# Tuning a nanobody against a DUF982 protein

The target was a DUF982 domain-containing protein from the Rhizobium/Agrobacterium group.

Target sequence: MATGDWEKPVIIALPGFAHREVAGPFEALALLNEGWPTMAGAPFIKAKVACRAALEDRITPEQARRDFERAAREASRFQR

Starting nanobody, numbered sequentially along the chain: QVQLQESGGGLVQAGGSLRLSCAASERIFSRYSLGWFRQGPGKEREFAAAITVVLRITYYADSVKGRFTISRDNDKNTVYLQMNSLKPDDTAVYYCAALSPLKFNPDFRPEDFDYWGQGTQVTVSS

Co-folded model of the target and the binder:
């Protein structure tokens, strides 16, 4: 586990993504930048802000994990 | 320390092809999006192409779209720029550059990139 990574990865399975284990805020922020399914919701925005803040040591990695999970749950709803 | 190293530049006839390589350190290759900029004689450095670090989404400047292809080889920590149908206007020094997720902006402005190679000259003759 690299410095700043989560103890438990977040598992995502979203449209256009394979199943991925996301180990921490760095990979999470990259995914949010590169092709997140819903680029305009409050969970998406909060996740980007939180992952950036965690990488800058302004919040804990665990707070960013919760916000990223929320964004992933919101994004997965488009698969109904 | 050299973080990015370009190679593959040279002289080529118009209509020809050339492949540029950018070897990156493991840290940069695994954590940064990578791209190519170019600077022609008397011109400002301009974006040419980029490939994102995780999903490998590709972006191209309009002036090269359809002719240039960016790709990456994870085994060699290397990004390639395949340049086809070259024109004299493609003559430039080509620079490899690295963009952190912290500074990611799809405008791909040069000031957002943290690391730069030293450049490789491409000259396209008529």

All structures and binding outcomes here were computed, and none was measured.

## L to S at position 55, Y to F at 59, P to Y at 101

In the binder's CDR2 loop, L55 packed against target F17, L31 and E34, while Y59 grazed E34. In CDR3, P101 rested on target F26, L29 and A30.

Predicted affinity fell sharply against the starting baseline, and no reliable pose emerged. Serine probably gave up hydrophobic packing and tyrosine may have been too large, but their effects could not be separated.

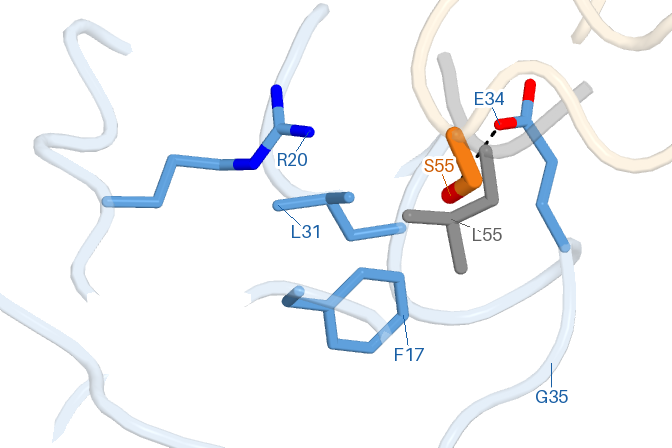
L to S at position 55 near target F17, L31 and E34, with the old side chain gray, the new orange and the target blue. Here and below, any dashes link polar atoms that lie close in one sampled model; only those that persist from model to model count as bonds in the text.

## Y to D at position 59, L to Y at 102, F to K at 104

Binder Y59 brushed target E34, L102 lay against target R52 and L55, and F104 against target N33.

This candidate was expected to be a far weaker binder and could not be placed confidently. Aspartate may have repelled E34, or the CDR3 mutations may have spoiled the packing.

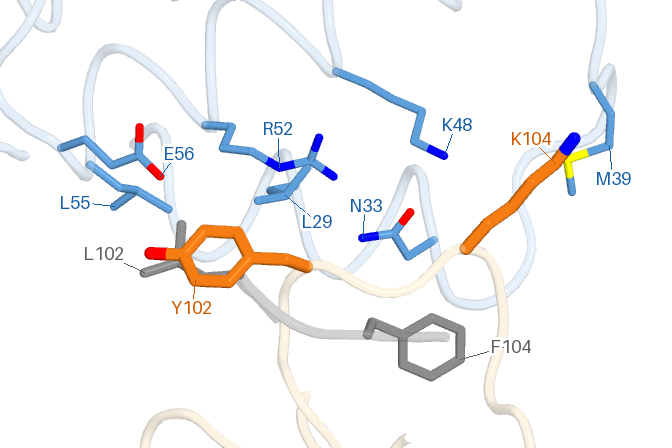
L to Y at position 102 and F to K at 104, near target N33, R52 and L55.

## V to D at position 54, L to Y at 55, L to R at 102

Binder V54 and L55 together covered target F17, A30 and L31, and their backbones hydrogen-bonded to E34. Binder L102 touched target R52 and L55.

The mutations were predicted to impair binding severely, leaving the pose uncertain. Burying charges is costly, and arginine beside target R52 could have added repulsion.

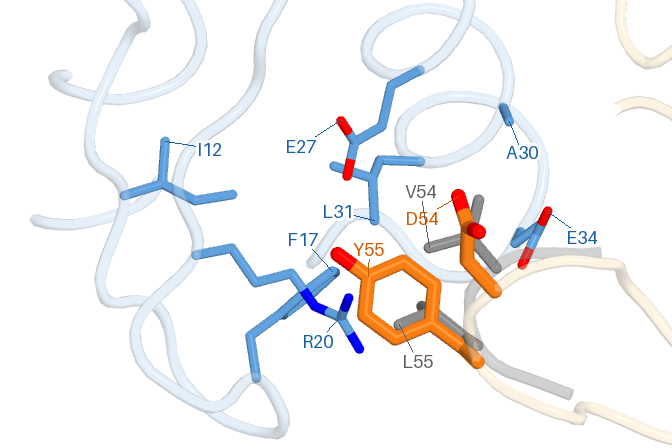
V to D at position 54 and L to Y at 55, overlaid on the baseline pose near target F17, A30, L31 and E34.

## S to K at position 33

Binder S33, in CDR1, made only glancing contact with target E34.

The candidate came out far behind in the prediction, with no dependable pose. Lysine could in principle pair with glutamate, but its length may have disturbed the hydrogen bonds CDR2 already made to E34.

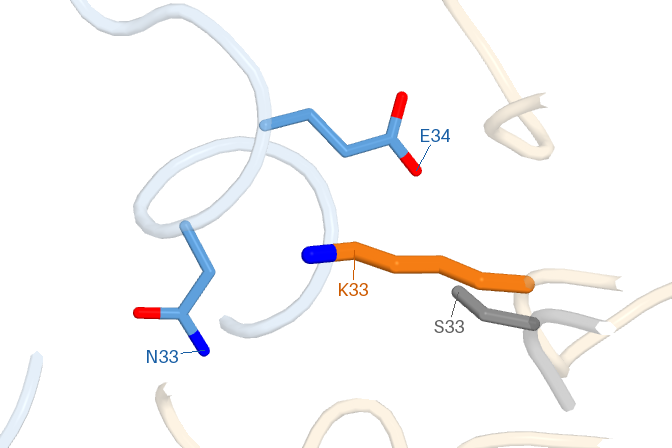
S to K at position 33, near target N33 and E34.

## V to I at position 53, V to N at 54, L to A at 55

All three binder residues bonded to target E34 through their backbones, and the last two also covered hydrophobic surface around target L31.

Predicted affinity decreased greatly, and no clear pose was found. Backbone bonds depend on loop position, which the lost hydrophobic side chains may have maintained.

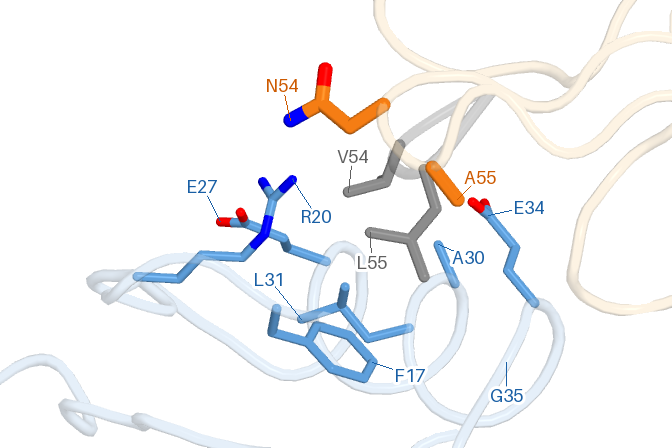
V to N at position 54 and L to A at 55, overlaid on the baseline pose near target F17, L31 and E34.

## T to H at position 52, P to L at 101, F to T at 104

Binder T52 hydrogen-bonded to target E34. P101 sat on the target's F26 patch and made a backbone bond to target N33, which F104 also touched.

These mutations were expected to hurt badly, and the binder's placement was unreliable. A lost hydroxyl, crowding at 101 and reduced packing at 104 were all plausible causes.

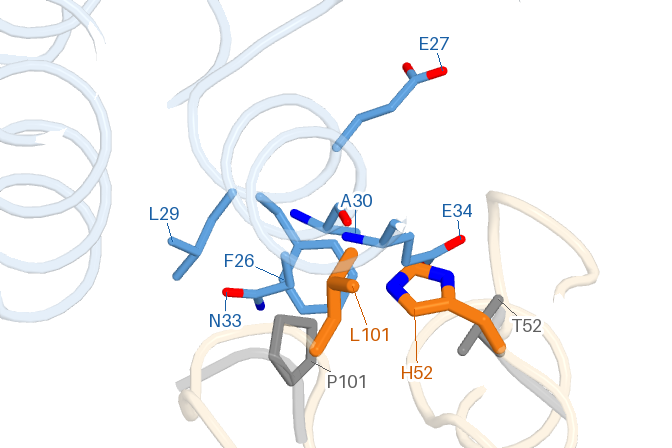
T to H at position 52 and P to L at 101, overlaid on the baseline pose near target F26, N33 and E34.

## S to G at position 33, T to V at 52, L to A at 55

All three binder residues met target E34, S33 only faintly, and L55 also reached target F17 and L31.

The prediction put this candidate far behind, without a trustworthy pose. Valine resembles threonine but lacks its hydroxyl, and alanine is much shorter than leucine, so both bonding and packing may have suffered.

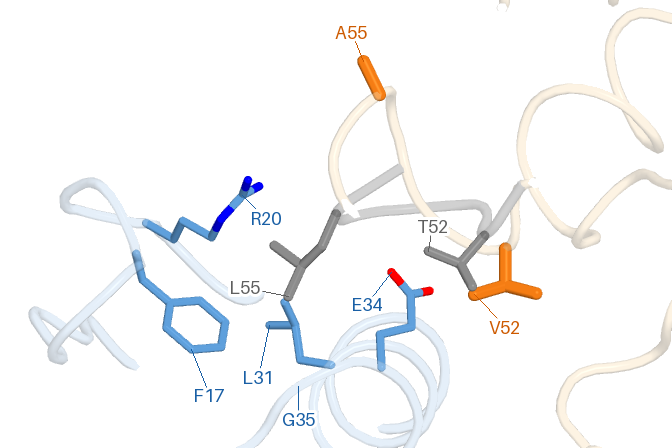
T to V at position 52 and L to A at 55, overlaid on the baseline pose near target F17, L31 and E34.

## P to V at position 101

Binder P101 lay on the target helix at F26, L29 and A30, with its backbone bonded to N33.

Predicted affinity increased greatly, and this candidate became the baseline. Valine kept those contacts, while binder L102 gained target E56 and binder V54 lost target L31. These small shifts did not explain so large a gain. Valine may have fitted the hydrophobic patch better, or removing proline's ring may have relaxed the loop.

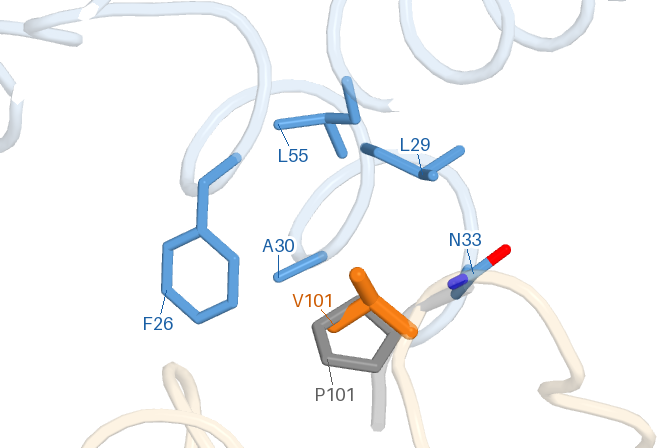
P to V at position 101, near target F26, L29, A30 and N33.

## L to M at position 34

Binder L34 had no lasting contact with the target.

Predicted affinity was essentially unchanged, so the baseline stood. Methionine made no steady contact either, consistent with a conservative swap outside the interface.

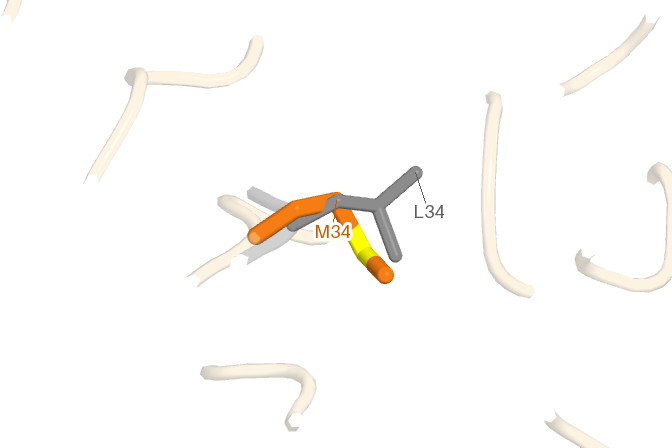
L to M at position 34, with no target residue close enough to draw.

## L to M at position 34, R to H at 56, I to N at 57

Binder L34 lay off the interface, R56 skimmed target E34, and I57 packed against it.

The candidate came out about level in the prediction and was not kept. N57 hydrogen-bonded to the backbone of target E34, perhaps only repaying the lost packing and the cost of shedding water.

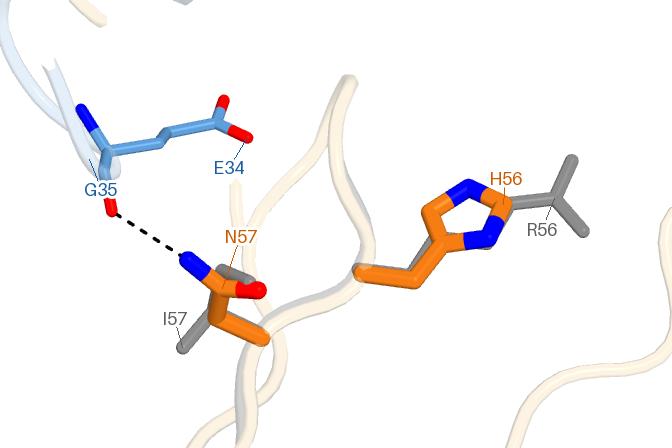
R to H at position 56 and I to N at 57, near target E34 and G35.

## S to D at position 33, V to I at 101, F to W at 104

In this baseline, binder S33 had no steady contact. V101 covered target F26, L29 and A30, and F104 touched target N33.

The combination was predicted to impair binding. D33 put a negative charge near target E34, and binder residues 53 to 55 all lost their backbone bonds to it. I101 lost target A30, while W104 gained E34 and V54 gained F26. Charge repulsion was a likely contributor, though the two bulkier residues could also have shifted the loops.

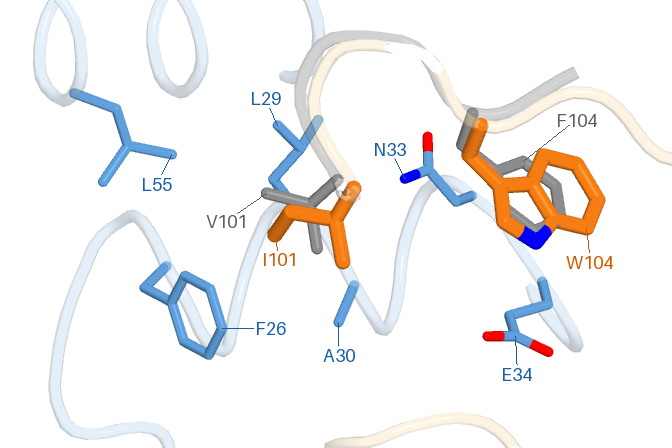
V to I at position 101 and F to W at 104, near target F26, L29, N33 and E34.

## S to T at position 33, V to F at 54, L to M at 102

Binder S33 lacked a steady partner, V54 rested on target A30, and L102 on target R52, L55 and E56.

This candidate was expected to be a weaker binder. Yet F54 added target F26 and E27, M102 made a backbone bond to target R52, and T33 stayed clear. The contacts did not explain the loss, although fitting larger side chains may have introduced strain.

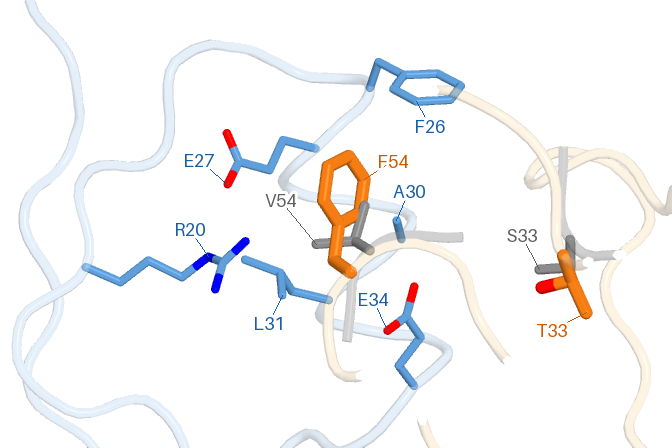
S to T at position 33 and V to F at 54, near target F26, E27, A30 and E34.

## D to N at position 112

Binder D112, in CDR3, made no persistent target contact.

The mutation was expected neither to help nor to hurt, and was not retained. Asparagine also stayed off the target, suggesting that this charge mattered little alone.

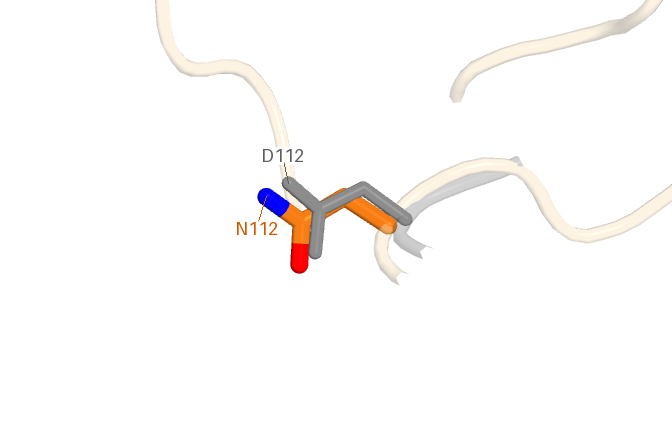
D to N at position 112, with no target residue within drawing range.

## R to S at position 31, T to Y at 52, V to Y at 53

Binder R31 and V53 leaned on target F26, while T52 and the V53 backbone bonded to target E34.

Predicted affinity dropped steeply, with no convincing pose. Two adjacent tyrosines may have crowded E34, and serine may have left F26 less covered.

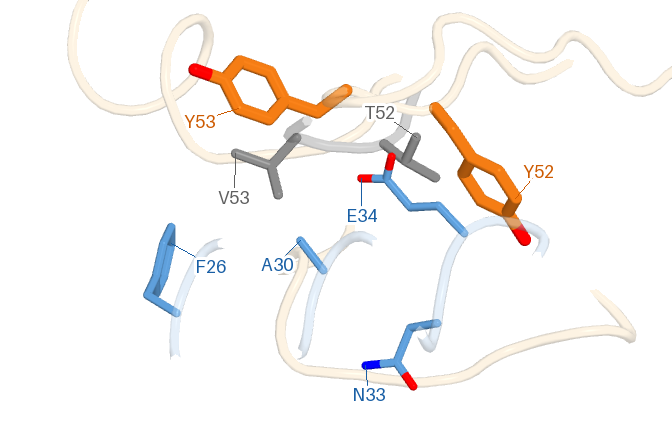
T to Y at position 52 and V to Y at 53, near target F26, A30 and E34.

## R to H at position 56, Y to H at 59, D to N at 112

Binder R56 and Y59 only grazed target E34, and D112 had no steady partner.

Together the mutations were predicted to improve binding, and all three entered the baseline. H56 still brushed E34, while H59 and N112 made no lasting contact, so the contacts offered no explanation. The mutation at 112 had been neutral alone, and that at 56 had appeared in a neutral candidate. This hinted at position 59 or a combined effect, without isolating either.

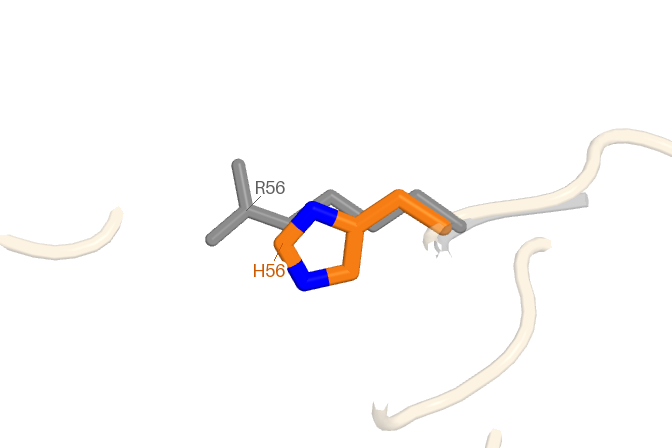
R to H at position 56, with no target residue near enough to show.

## R to S at position 31, V to L at 101, F to H at 104

Binder R31 touched target F26, V101 covered target F26, L29 and A30, and F104 met target N33.

The candidate fell far behind the new baseline in the prediction, and its pose was unresolved. Leucine may have fitted poorly at 101, but both candidates carrying it also replaced F104 and another contact residue.

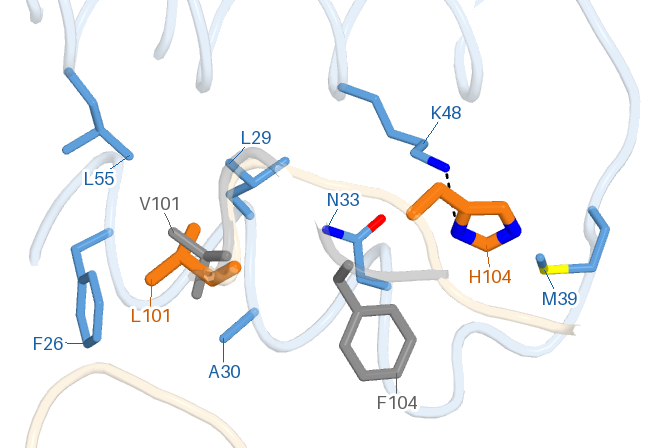
V to L at position 101 and F to H at 104, near target F26, L29, A30 and N33.

## T to W at position 52

Binder T52 both packed against target E34 and hydrogen-bonded to it.

Predicted affinity decreased, so the baseline stood. Tryptophan kept the packing but lost the bond, while binder V54 regained target L31. This single mutation suggested that a small hydroxyl-bearing side chain suited E34 better than a large ring.

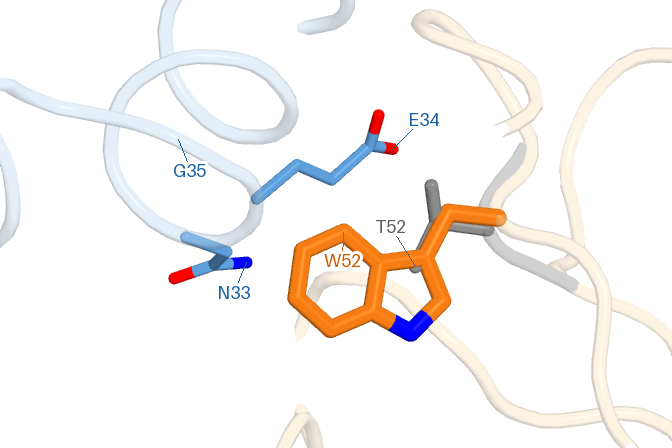
T to W at position 52, near target N33, E34 and G35.

## The final design and what the target wants

The best design carried R to H at position 56, Y to H at 59, P to V at 101 and D to N at 112. It had a confidently modelled interface and was expected to be a far stronger binder than the start.

Final sequence: QVQLQESGGGLVQAGGSLRLSCAASERIFSRYSLGWFRQGPGKEREFAAAITVVLHITHYADSVKGRFTISRDNDKNTVYLQMNSLKPDDTAVYYCAALSVLKFNPDFRPENFDYWGQGTQVTVSS

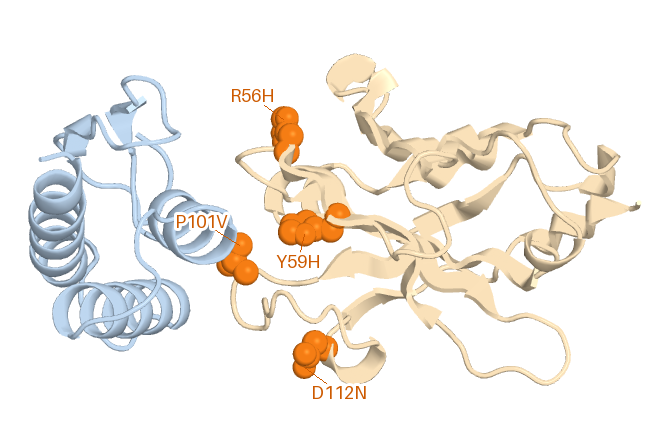
The final complex, with the target pale blue, the binder pale orange and the mutated side chains as orange spheres.

The predictions favored a binder that held target E34 with threonine at 52 and the backbone of residues 53 to 55. Valines at 53 and 54 and leucine at 55 covered the neighboring hydrophobic surface of target F17, F26, A30 and L31.

In CDR3, the clearest preference was for compact, hydrophobic valine at 101, against target F26, L29 and A30. Binder R31, L102 and F104 completed the packing, and the predictions favored keeping them, although none was mutated alone. Peripheral positions 34, 56, 57, 59 and 112 tolerated some change.

The predictions argued against lysine at 33 and tryptophan at 52. Less directly, combined mutations argued against negative charge near target E34, side chains larger than valine at 101, and polar, charged or very differently sized replacements at binder positions 54, 55 and 102.